# Fitting a nanobody to thioredoxin

We start with a nanobody modelled against thioredoxin from Paenibacillus. Its third binding loop, CDR3, lies along the target's surface loops, while the other two binding loops and part of the framework rest alongside. Every structure and binding effect we will discuss is computed, and none is measured.

Here is the target: MTICHSTDTTFKADLKHEGLTLVNFWAPWCGPCRSFAPILERFDQEYSNVVRVLKINADEQPNTVAHYGILSLPTTILFKNGEPIDKILGAVHIDKLKQCIPDKNN

And here is the starting binder: EVQLVESGGGLVQPGGSLRLSCTTSTSILTINRAGWYRQAPGKQRELVASIRSDDTTNYADSMKGRFTISRDNARNTVFLEMNNLTTEDTAVYYCNAFLRYSENGLAAYWGQGTQVTVSS

This is the structural model for those sequences.
């Protein structure tokens, strides 16, 4: 247990106000999301000291989905200091996640 | 291009019933999940009911027993039957659906909404 599941009511508080938060929008019935989950878990294990990882069930949290204009699943958004700075669509290889992180010898 | 069109909303008295329809422009068999959401004035949008391709259904606690989601594959339609309506059910009701368009992702589609008004 390491990845926090955020909600419409807790999302703002769950974002790091200073630093990096990676937010994954998913749903339990979404096949590509299930394929991506272990990749996200591995990323979290390797990067948790640099980036907070959150998951949001898009089926149950429609207001955050609407606010950030989520049009497909899975969608992953990188936040810096509470503001979105990058977006990744679909299930991707872990290298794509790592490439988004500026602290790792960028 | 996938389109969702809601119908069946309107004005109804407390205790009454309505059946909402959501017709898709593509085969309903390609839909992984369809759902109904609602948004009352000044409130956040909330899930009402959903149905998966395997007919697994889910309902918000407050709708349980009063609302039924179903689908008709031949007509490419998802239904929401609403019974014992109260003024608290007044809202715009939205249909949404998720379809696989690649092995790496699903796309979300939303209808424009249909108004349901429960009043004397």
């Amino acid at each position: 247990m390491t990845i926090c599941h955020s909600t419409d009511t807790t999302f703002k508080a769950d974002l790091k106000h200073e630093g990096l938060t990676l937010v994954n929008f998913w749903a339990p019935w979404c096949g590509p999301c299930r394929s991506f989950a272990p990749i996200l878990e591995r990323f979290d294990q390797e990067y948790s000291n640099v980036v907070r990882v959150l998951k949001i069930n898009a089926d149950e949290q429609p207001n955050t989905v609407a606010h950030y204009g989520i049009l497909s699943l899975p969608t992953t958004i990188l936040f810096k200091n509470g503001e979105p700075i990058d977006k990744i669509l679909g299930a991707v290889h872990i290298d794509k996640l790592k490439q988004c992180i500026p602290d790792k010898n960028n | 291009e996938v389109q969702l069109v809601e119908s069946g909303g309107g004005l109804v008295q407390p205790g009454g019933s309505l059946r909402l329809s959501c017709t898709t422009s593509t085969s309903i068999l390609t839909i992984n999940r369809a759902g109904w959401y609602r948004q009352a004035p000044g409130k956040q949008r909330e899930l009402v009911a959903s149905i998966r391709s395997d007919d697994t259904t889910n309902y918000a606690d407050s709708m349980k027993g009063r609302f039924t989601i179903s689908r008709d594959n031949a007509r490419n339609t998802v239904f929401l039957e609403m019974n014992n309506l109260t003024t608290e059910d007044t809202a715009v009701y939205y249909c949404n659906a998720f379809l696989r368009y690649s092995e790496n992702g699903l796309a979300a589609y939303w209808g424009q909404g249909t108004q349901v008004t429960v009043s004397s």

Numbering is sequential along each chain, with no antibody scheme. The binder's Arg33, Arg52, Phe98 and Leu106 gather around target Trp29, and Arg33 also forms a salt bridge with target Asp59. In CDR3, Asn104, Leu106 and Ala108 make backbone hydrogen bonds to target Ala91, Leu73 and Leu71, respectively. Framework residues Tyr37, Gln44 and Arg45 cover target Asp59, Pro62 and Asn63.

All changes are in the binder, and each candidate is compared with the parent sequence, the best design so far.

## Candidate 1

We change Arg52 to Trp and Phe98 to Met. Both original residues lean on target Trp29, and Phe98 also reaches target Leu73. Predicted binding is weaker. No reliable pose emerges, so contacts cannot tell us why.

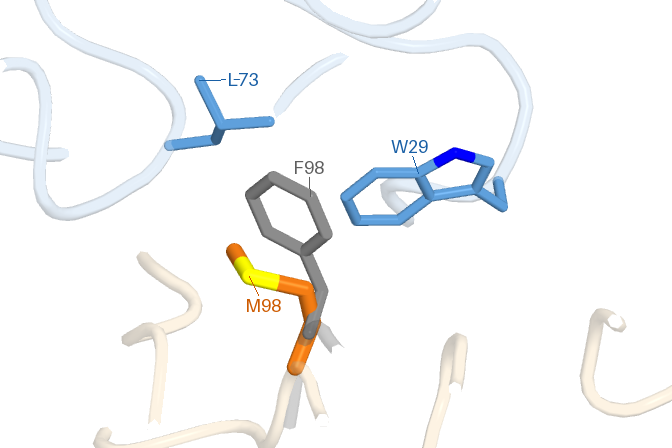
Phe98 to Met beside target Trp29 and Leu73, with the old side chain gray, the new one orange and target residues blue. Each close-up shows one of several predicted models, with close polar atoms joined by dashes; the text goes by what most predictions agree on, which may be fewer bonds.

## Candidate 2

Next come Phe98 to Ile, Leu106 to Met and Ala107 to Ile. Phe98 touches target Trp29 and Leu73, Leu106 covers target Trp29, Cys30 and Pro32, and Ala107 grazes target Leu71 and Ser72.

The result is weaker predicted binding. Met106 keeps its contacts and Ile107 meets target Ser72, but Ile98 loses target Leu73. The binder shifts and gives up the Arg33 salt bridge, which may outweigh new hydrogen bonds from its Arg45.

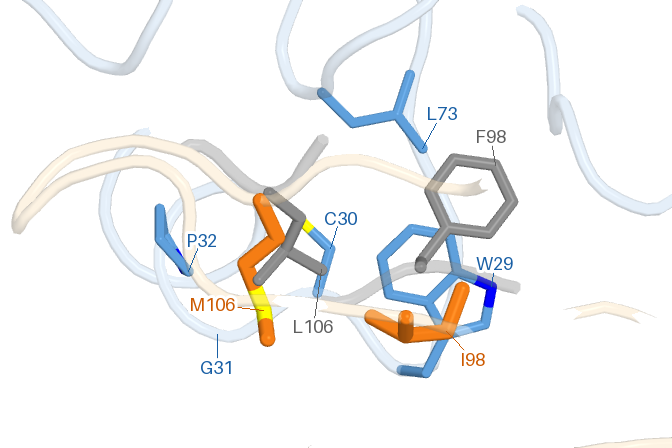
Leu106 to Met and Phe98 to Ile near target Trp29, Pro32 and Leu73.

## Candidate 3

Now consider Asn104 to Ile, Leu106 to Tyr and Ala108 to Lys, at the positions whose backbones pair with target Ala91, Leu73 and Leu71. Predicted binding is far weaker, with no dependable pose. Perhaps the new side chains keep the backbones from lining up.

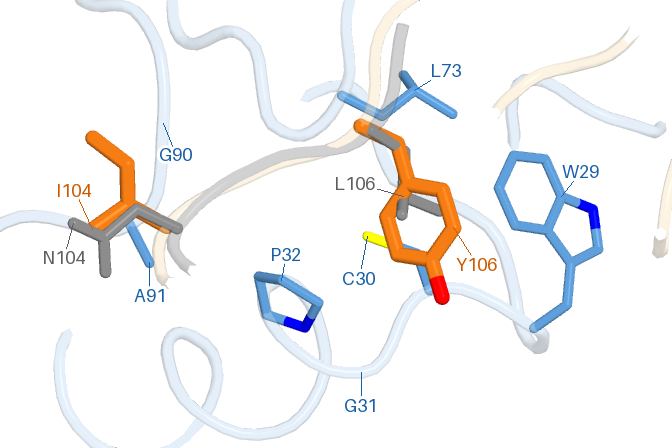
Leu106 to Tyr and Asn104 to Ile near target Trp29, Leu73 and Ala91.

## Candidate 4

Here we change Ser50 to Thr and Asn104 to Gly. Ser50 brushes target Asp59, and Asn104 bonds to the backbone of target Ala91. Binding is predicted to be much weaker, and the placement is uncertain. Glycine may make CDR3 too flexible, though the threonine could also be responsible.

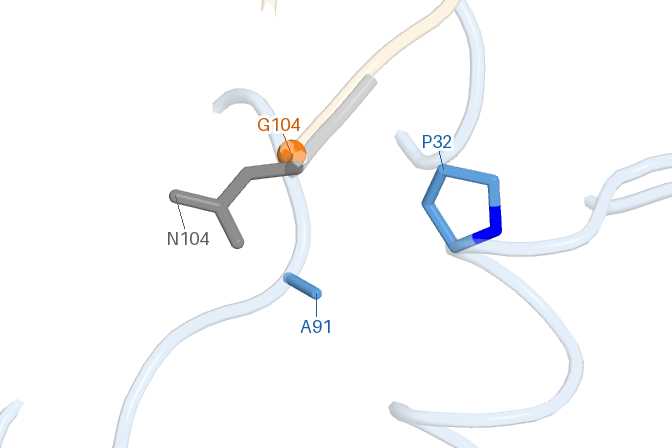
Asn104 to Gly near target Pro32 and Ala91.

## Candidate 5

This candidate combines Arg33 to Ser with Tyr101 to Ala. Arg33 engages target Trp29 and Asp59, while Tyr101 skims target Ser72. Predicted binding weakens sharply, leaving no clear pose. Serine cannot form the salt bridge, a plausible part of the loss.

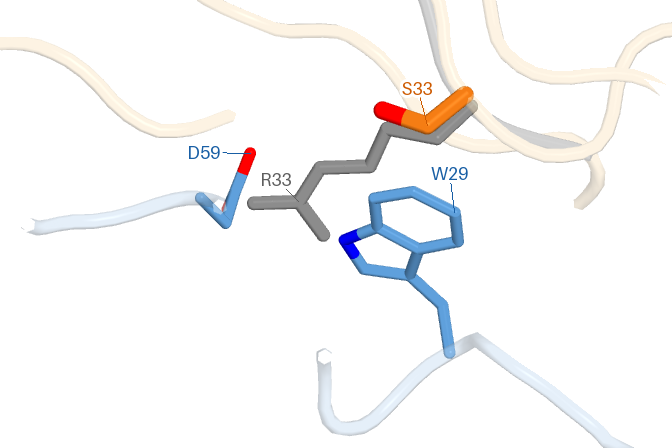
Arg33 to Ser beside target Trp29 and Asp59.

## Candidate 6

Take Arg33 to Gly, Tyr101 to Phe and Ala107 to Leu. The arginine pairs with target Asp59, and the other two lightly touch target Ser72. Predicted binding is much weaker, and the pose is unresolved. The missing positive charge is again a suspect.

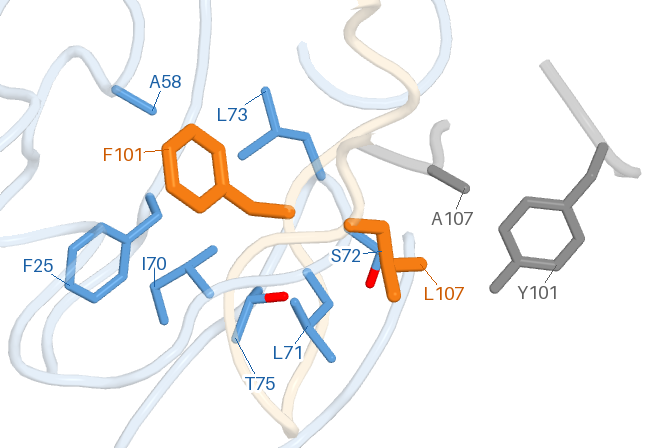
Tyr101 to Phe and Ala107 to Leu, overlaid on the parent's pose near target Leu71 and Ser72.

## Candidate 7

We try Asn32 to Phe, Arg52 to Tyr and Ala108 to Leu. Asn32 grazes target Trp29, Arg52 rests against it, and Ala108 bonds to the backbone of target Leu71. Far weaker predicted binding follows, without a trustworthy pose. Two added rings might crowd the target's tryptophan.

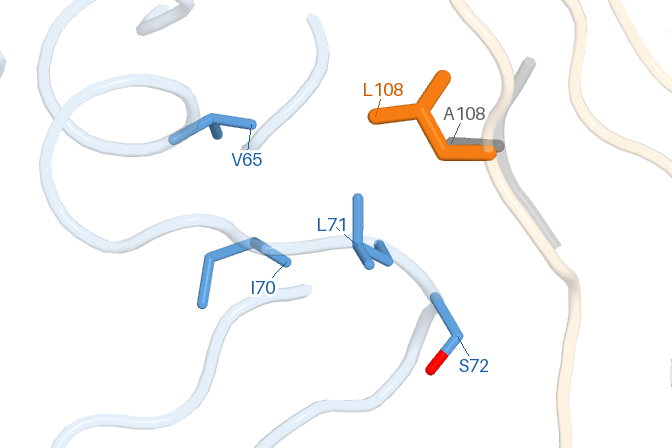
Ala108 to Leu near target Ile70, Leu71 and Ser72.

## Candidate 8

Now we pair Gly105 to Leu with Ala108 to Leu. Gly105 scarcely reaches target Pro32, Leu73 and Pro74, and Ala108 has its backbone bond to target Leu71.

Predicted binding is stronger, and both changes enter the parent sequence. Leu105 lies against target Ser72, Leu89 and Gly90, while Leu108 keeps its bond and adds packing against target Leu71. The extra buried surface probably outweighs binder Tyr37 losing its hold on target Asp59 and Pro62.

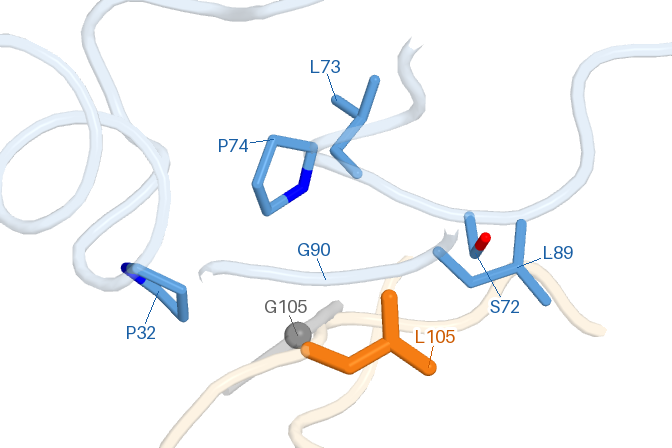
Gly105 to Leu near target Ser72, Leu89 and Gly90.

## Candidate 9

The changes are Arg33 to Met, Phe98 to Leu and Ala107 to Glu. Arg33 and Phe98 flank target Trp29, Arg33 bridges to target Asp59, and Ala107 brushes target Leu71 and Ser72. Predicted binding becomes much weaker, with no settled pose. Losing the bridge or placing a charge near a target leucine could each contribute.

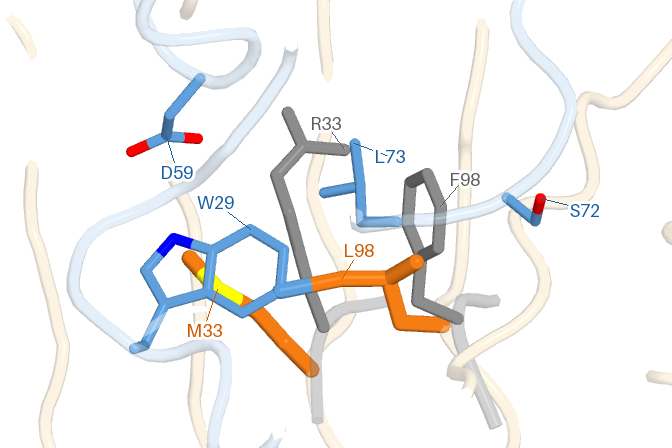
Arg33 to Met and Phe98 to Leu near target Trp29, Asp59 and Leu73.

## Candidate 10

Next are Arg100 to Tyr, Leu106 to Asp and Leu108 to Glu. Arg100 skims target Pro32, Leu106 covers target Trp29, Cys30 and Pro32, and Leu108 meets target Leu71. The prediction is far weaker binding, and the binder cannot be placed reliably. Burying two acids against nonpolar surface is likely costly.

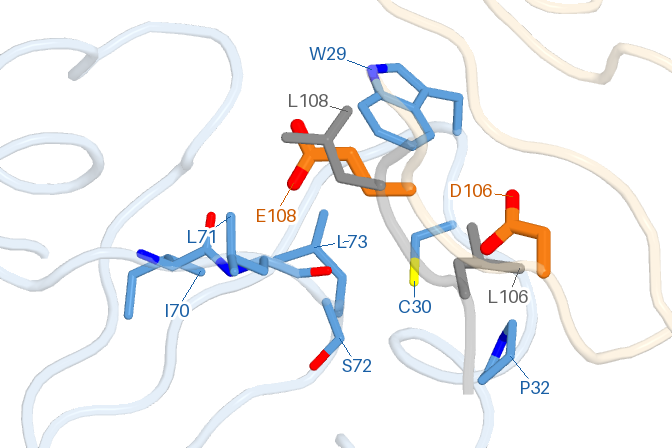
Leu106 to Asp and Leu108 to Glu, overlaid on the parent's pose near target Trp29, Pro32 and Leu71.

## Candidate 11

Consider Arg52 to Leu, Phe98 to Ala and Leu106 to Phe. All three old residues touch target Trp29, with Phe98 also reaching target Ser72 and Leu73.

Binding is predicted to be stronger, so all three carry forward. Each still touches target Trp29, and Phe106 preserves the leucine's other contacts. A few peripheral contacts go, but binder Tyr37 regains target Asp59 and Pro62. Shrinking position 98 may make room for a ring at 106, although we cannot credit any one change.

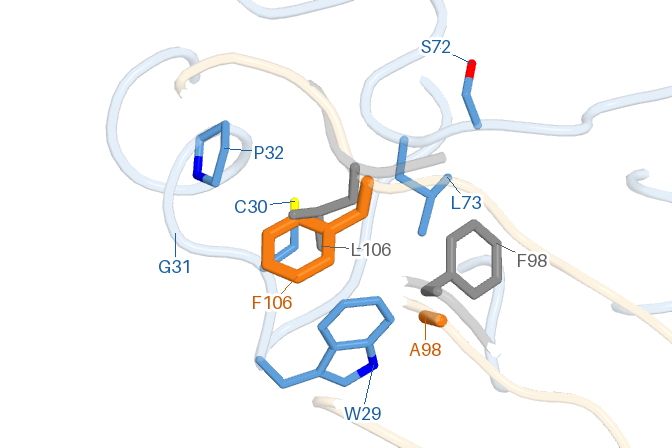
Leu106 to Phe and Phe98 to Ala near target Trp29, Pro32 and Leu73.

## Candidate 12

We change Arg33 to Ser and Phe106 to Asp. Arg33 holds target Trp29 and Asp59, and Phe106 spans target Trp29, Cys30 and Pro32. Predicted binding is far weaker. Ser33 touches only the tryptophan, while Asp106 keeps the ring's neighbors. The likely costs are the lost salt bridge and a charge on a nonpolar patch.

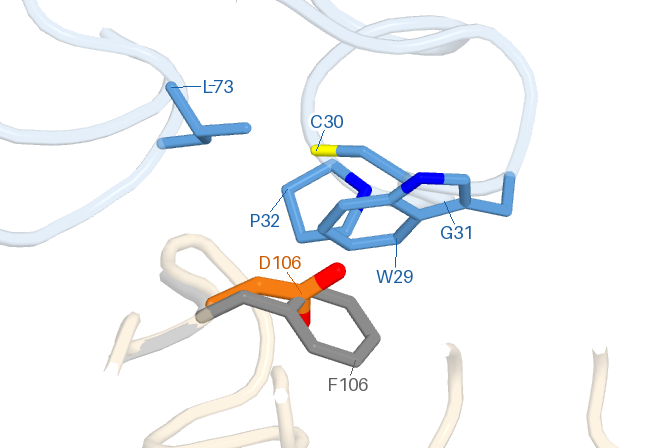
Phe106 to Asp against target Trp29, Cys30 and Pro32.

## Candidate 13

Here are Asn104 to Gln and Leu108 to Phe. Their backbones bond to target Ala91 and Leu71, and Leu108 nestles against target Leu71 and Leu73. Predicted binding comes out much weaker. Both bonds survive and Phe108 adds target Trp29 and Ala58, while binder Arg33 loses its packing against target Asp59. These contacts do not explain so large a drop.

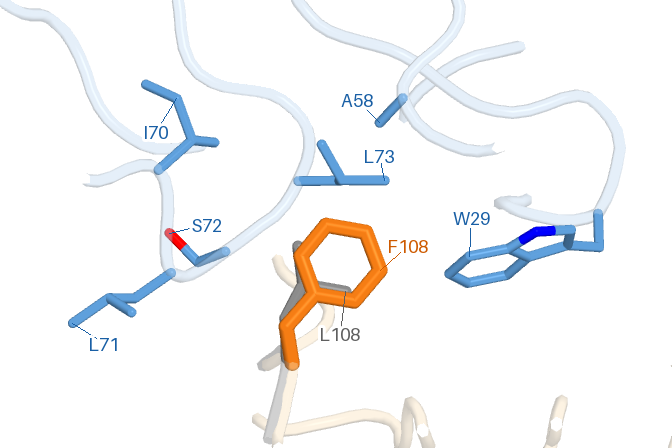
Leu108 to Phe among target Trp29, Ala58, Leu71 and Leu73.

## Candidate 14

Now take Asn32 to Ser and Arg33 to Gly. Asn32 has no consistent partner, whereas Arg33 engages target Trp29 and Asp59. We get far weaker predicted binding and no convincing pose. Removing the arginine is the likelier cause.

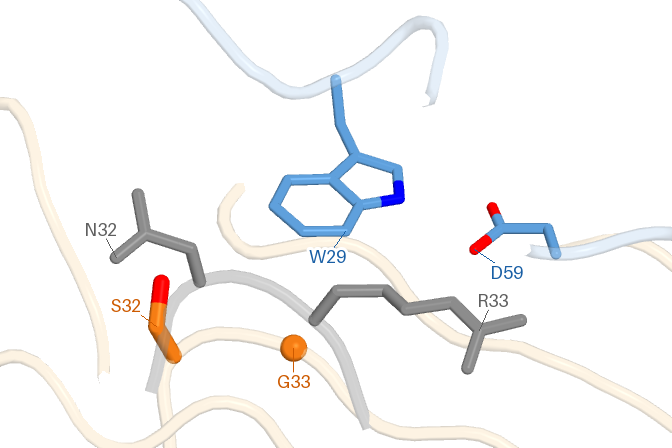
Arg33 to Gly and Asn32 to Ser, overlaid on the parent's pose near target Trp29 and Asp59.

## Candidate 15

This candidate has Leu52 to Val, Arg100 to Leu and Phe106 to Arg. Leu52 touches target Trp29, Arg100 grazes target Pro32, and Phe106 covers both, plus target Cys30. Predicted binding weakens greatly. Val52 keeps its contact, Leu100 has no steady one, and Arg106 loses the cysteine. A charged side chain probably suits this patch poorly.

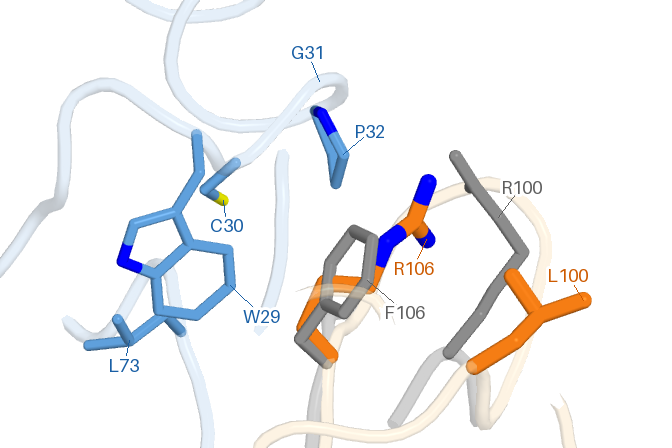
Phe106 to Arg and Arg100 to Leu, with target Trp29, Cys30 and Pro32.

## Candidate 16

We try Arg33 to His and Phe106 to Ile, replacing the partner of target Asp59 and the ring over target Trp29, Cys30 and Pro32. Predicted binding is much weaker. His33 hydrogen-bonds to target Trp29 but makes no salt bridge, and Ile106 misses target Cys30. Either loss could matter.

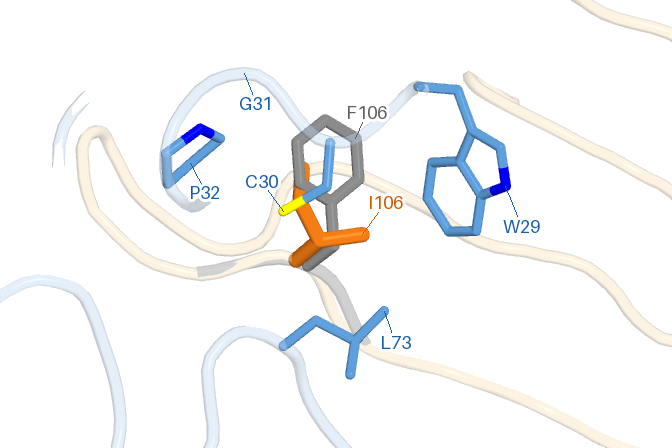
Phe106 to Ile near target Trp29, Cys30 and Pro32.

## Candidate 17

Here we change Asn32 to Lys and Leu99 to Ile, where neither old residue steadily touches the target. Predicted binding is stronger, and both changes stay. Lys32 rests on target Trp29, while Ile99 still has no regular partner. Lysine's long chain may help cover the ring, though isoleucine could help by shaping CDR3.

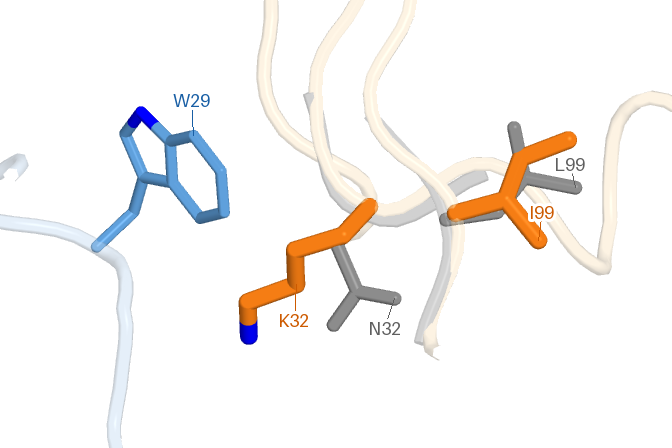
Asn32 to Lys and Leu99 to Ile, with target Trp29.

## What this target wants

The best design is candidate 17, which inherits the changes from candidates 8 and 11. Its predicted binding is far stronger than at the start, and its interface is modelled with confidence.

Its sequence is: EVQLVESGGGLVQPGGSLRLSCTTSTSILTIKRAGWYRQAPGKQRELVASILSDDTTNYADSMKGRFTISRDNARNTVFLEMNNLTTEDTAVYYCNAAIRYSENLFALYWGQGTQVTVSS

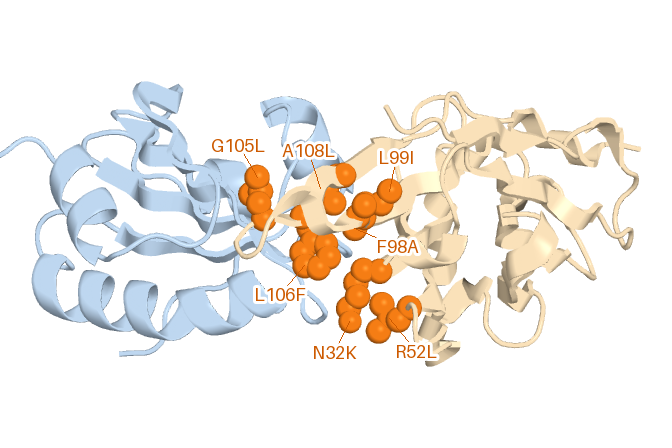
The final complex, with the target pale blue, the binder pale orange and side chains that differ from the start as orange spheres.

Because changes always come in groups, our lessons about single positions are inferences. The predictions favor surrounding target Trp29 with binder Lys32, Arg33, Leu52 and a small Ala98 together with an aromatic Phe106. They favor keeping Arg33 for its salt bridge to target Asp59, since every candidate replacing it has far weaker predicted binding.

They also favor preserving the backbone bonds from binder positions 104, 106 and 108, with Asn at 104 and leucines at 105 and 108 to cover target Leu89, Leu71 and Leu73. Framework Tyr37, Gln44 and Arg45 complete the interface around target Pro62 and Asn63.

They argue against charges at binder positions 106 and 108, and more tentatively against aromatic rings at 52 or 108. What they favor overall is well-sized nonpolar side chains around an intact salt bridge and paired backbones.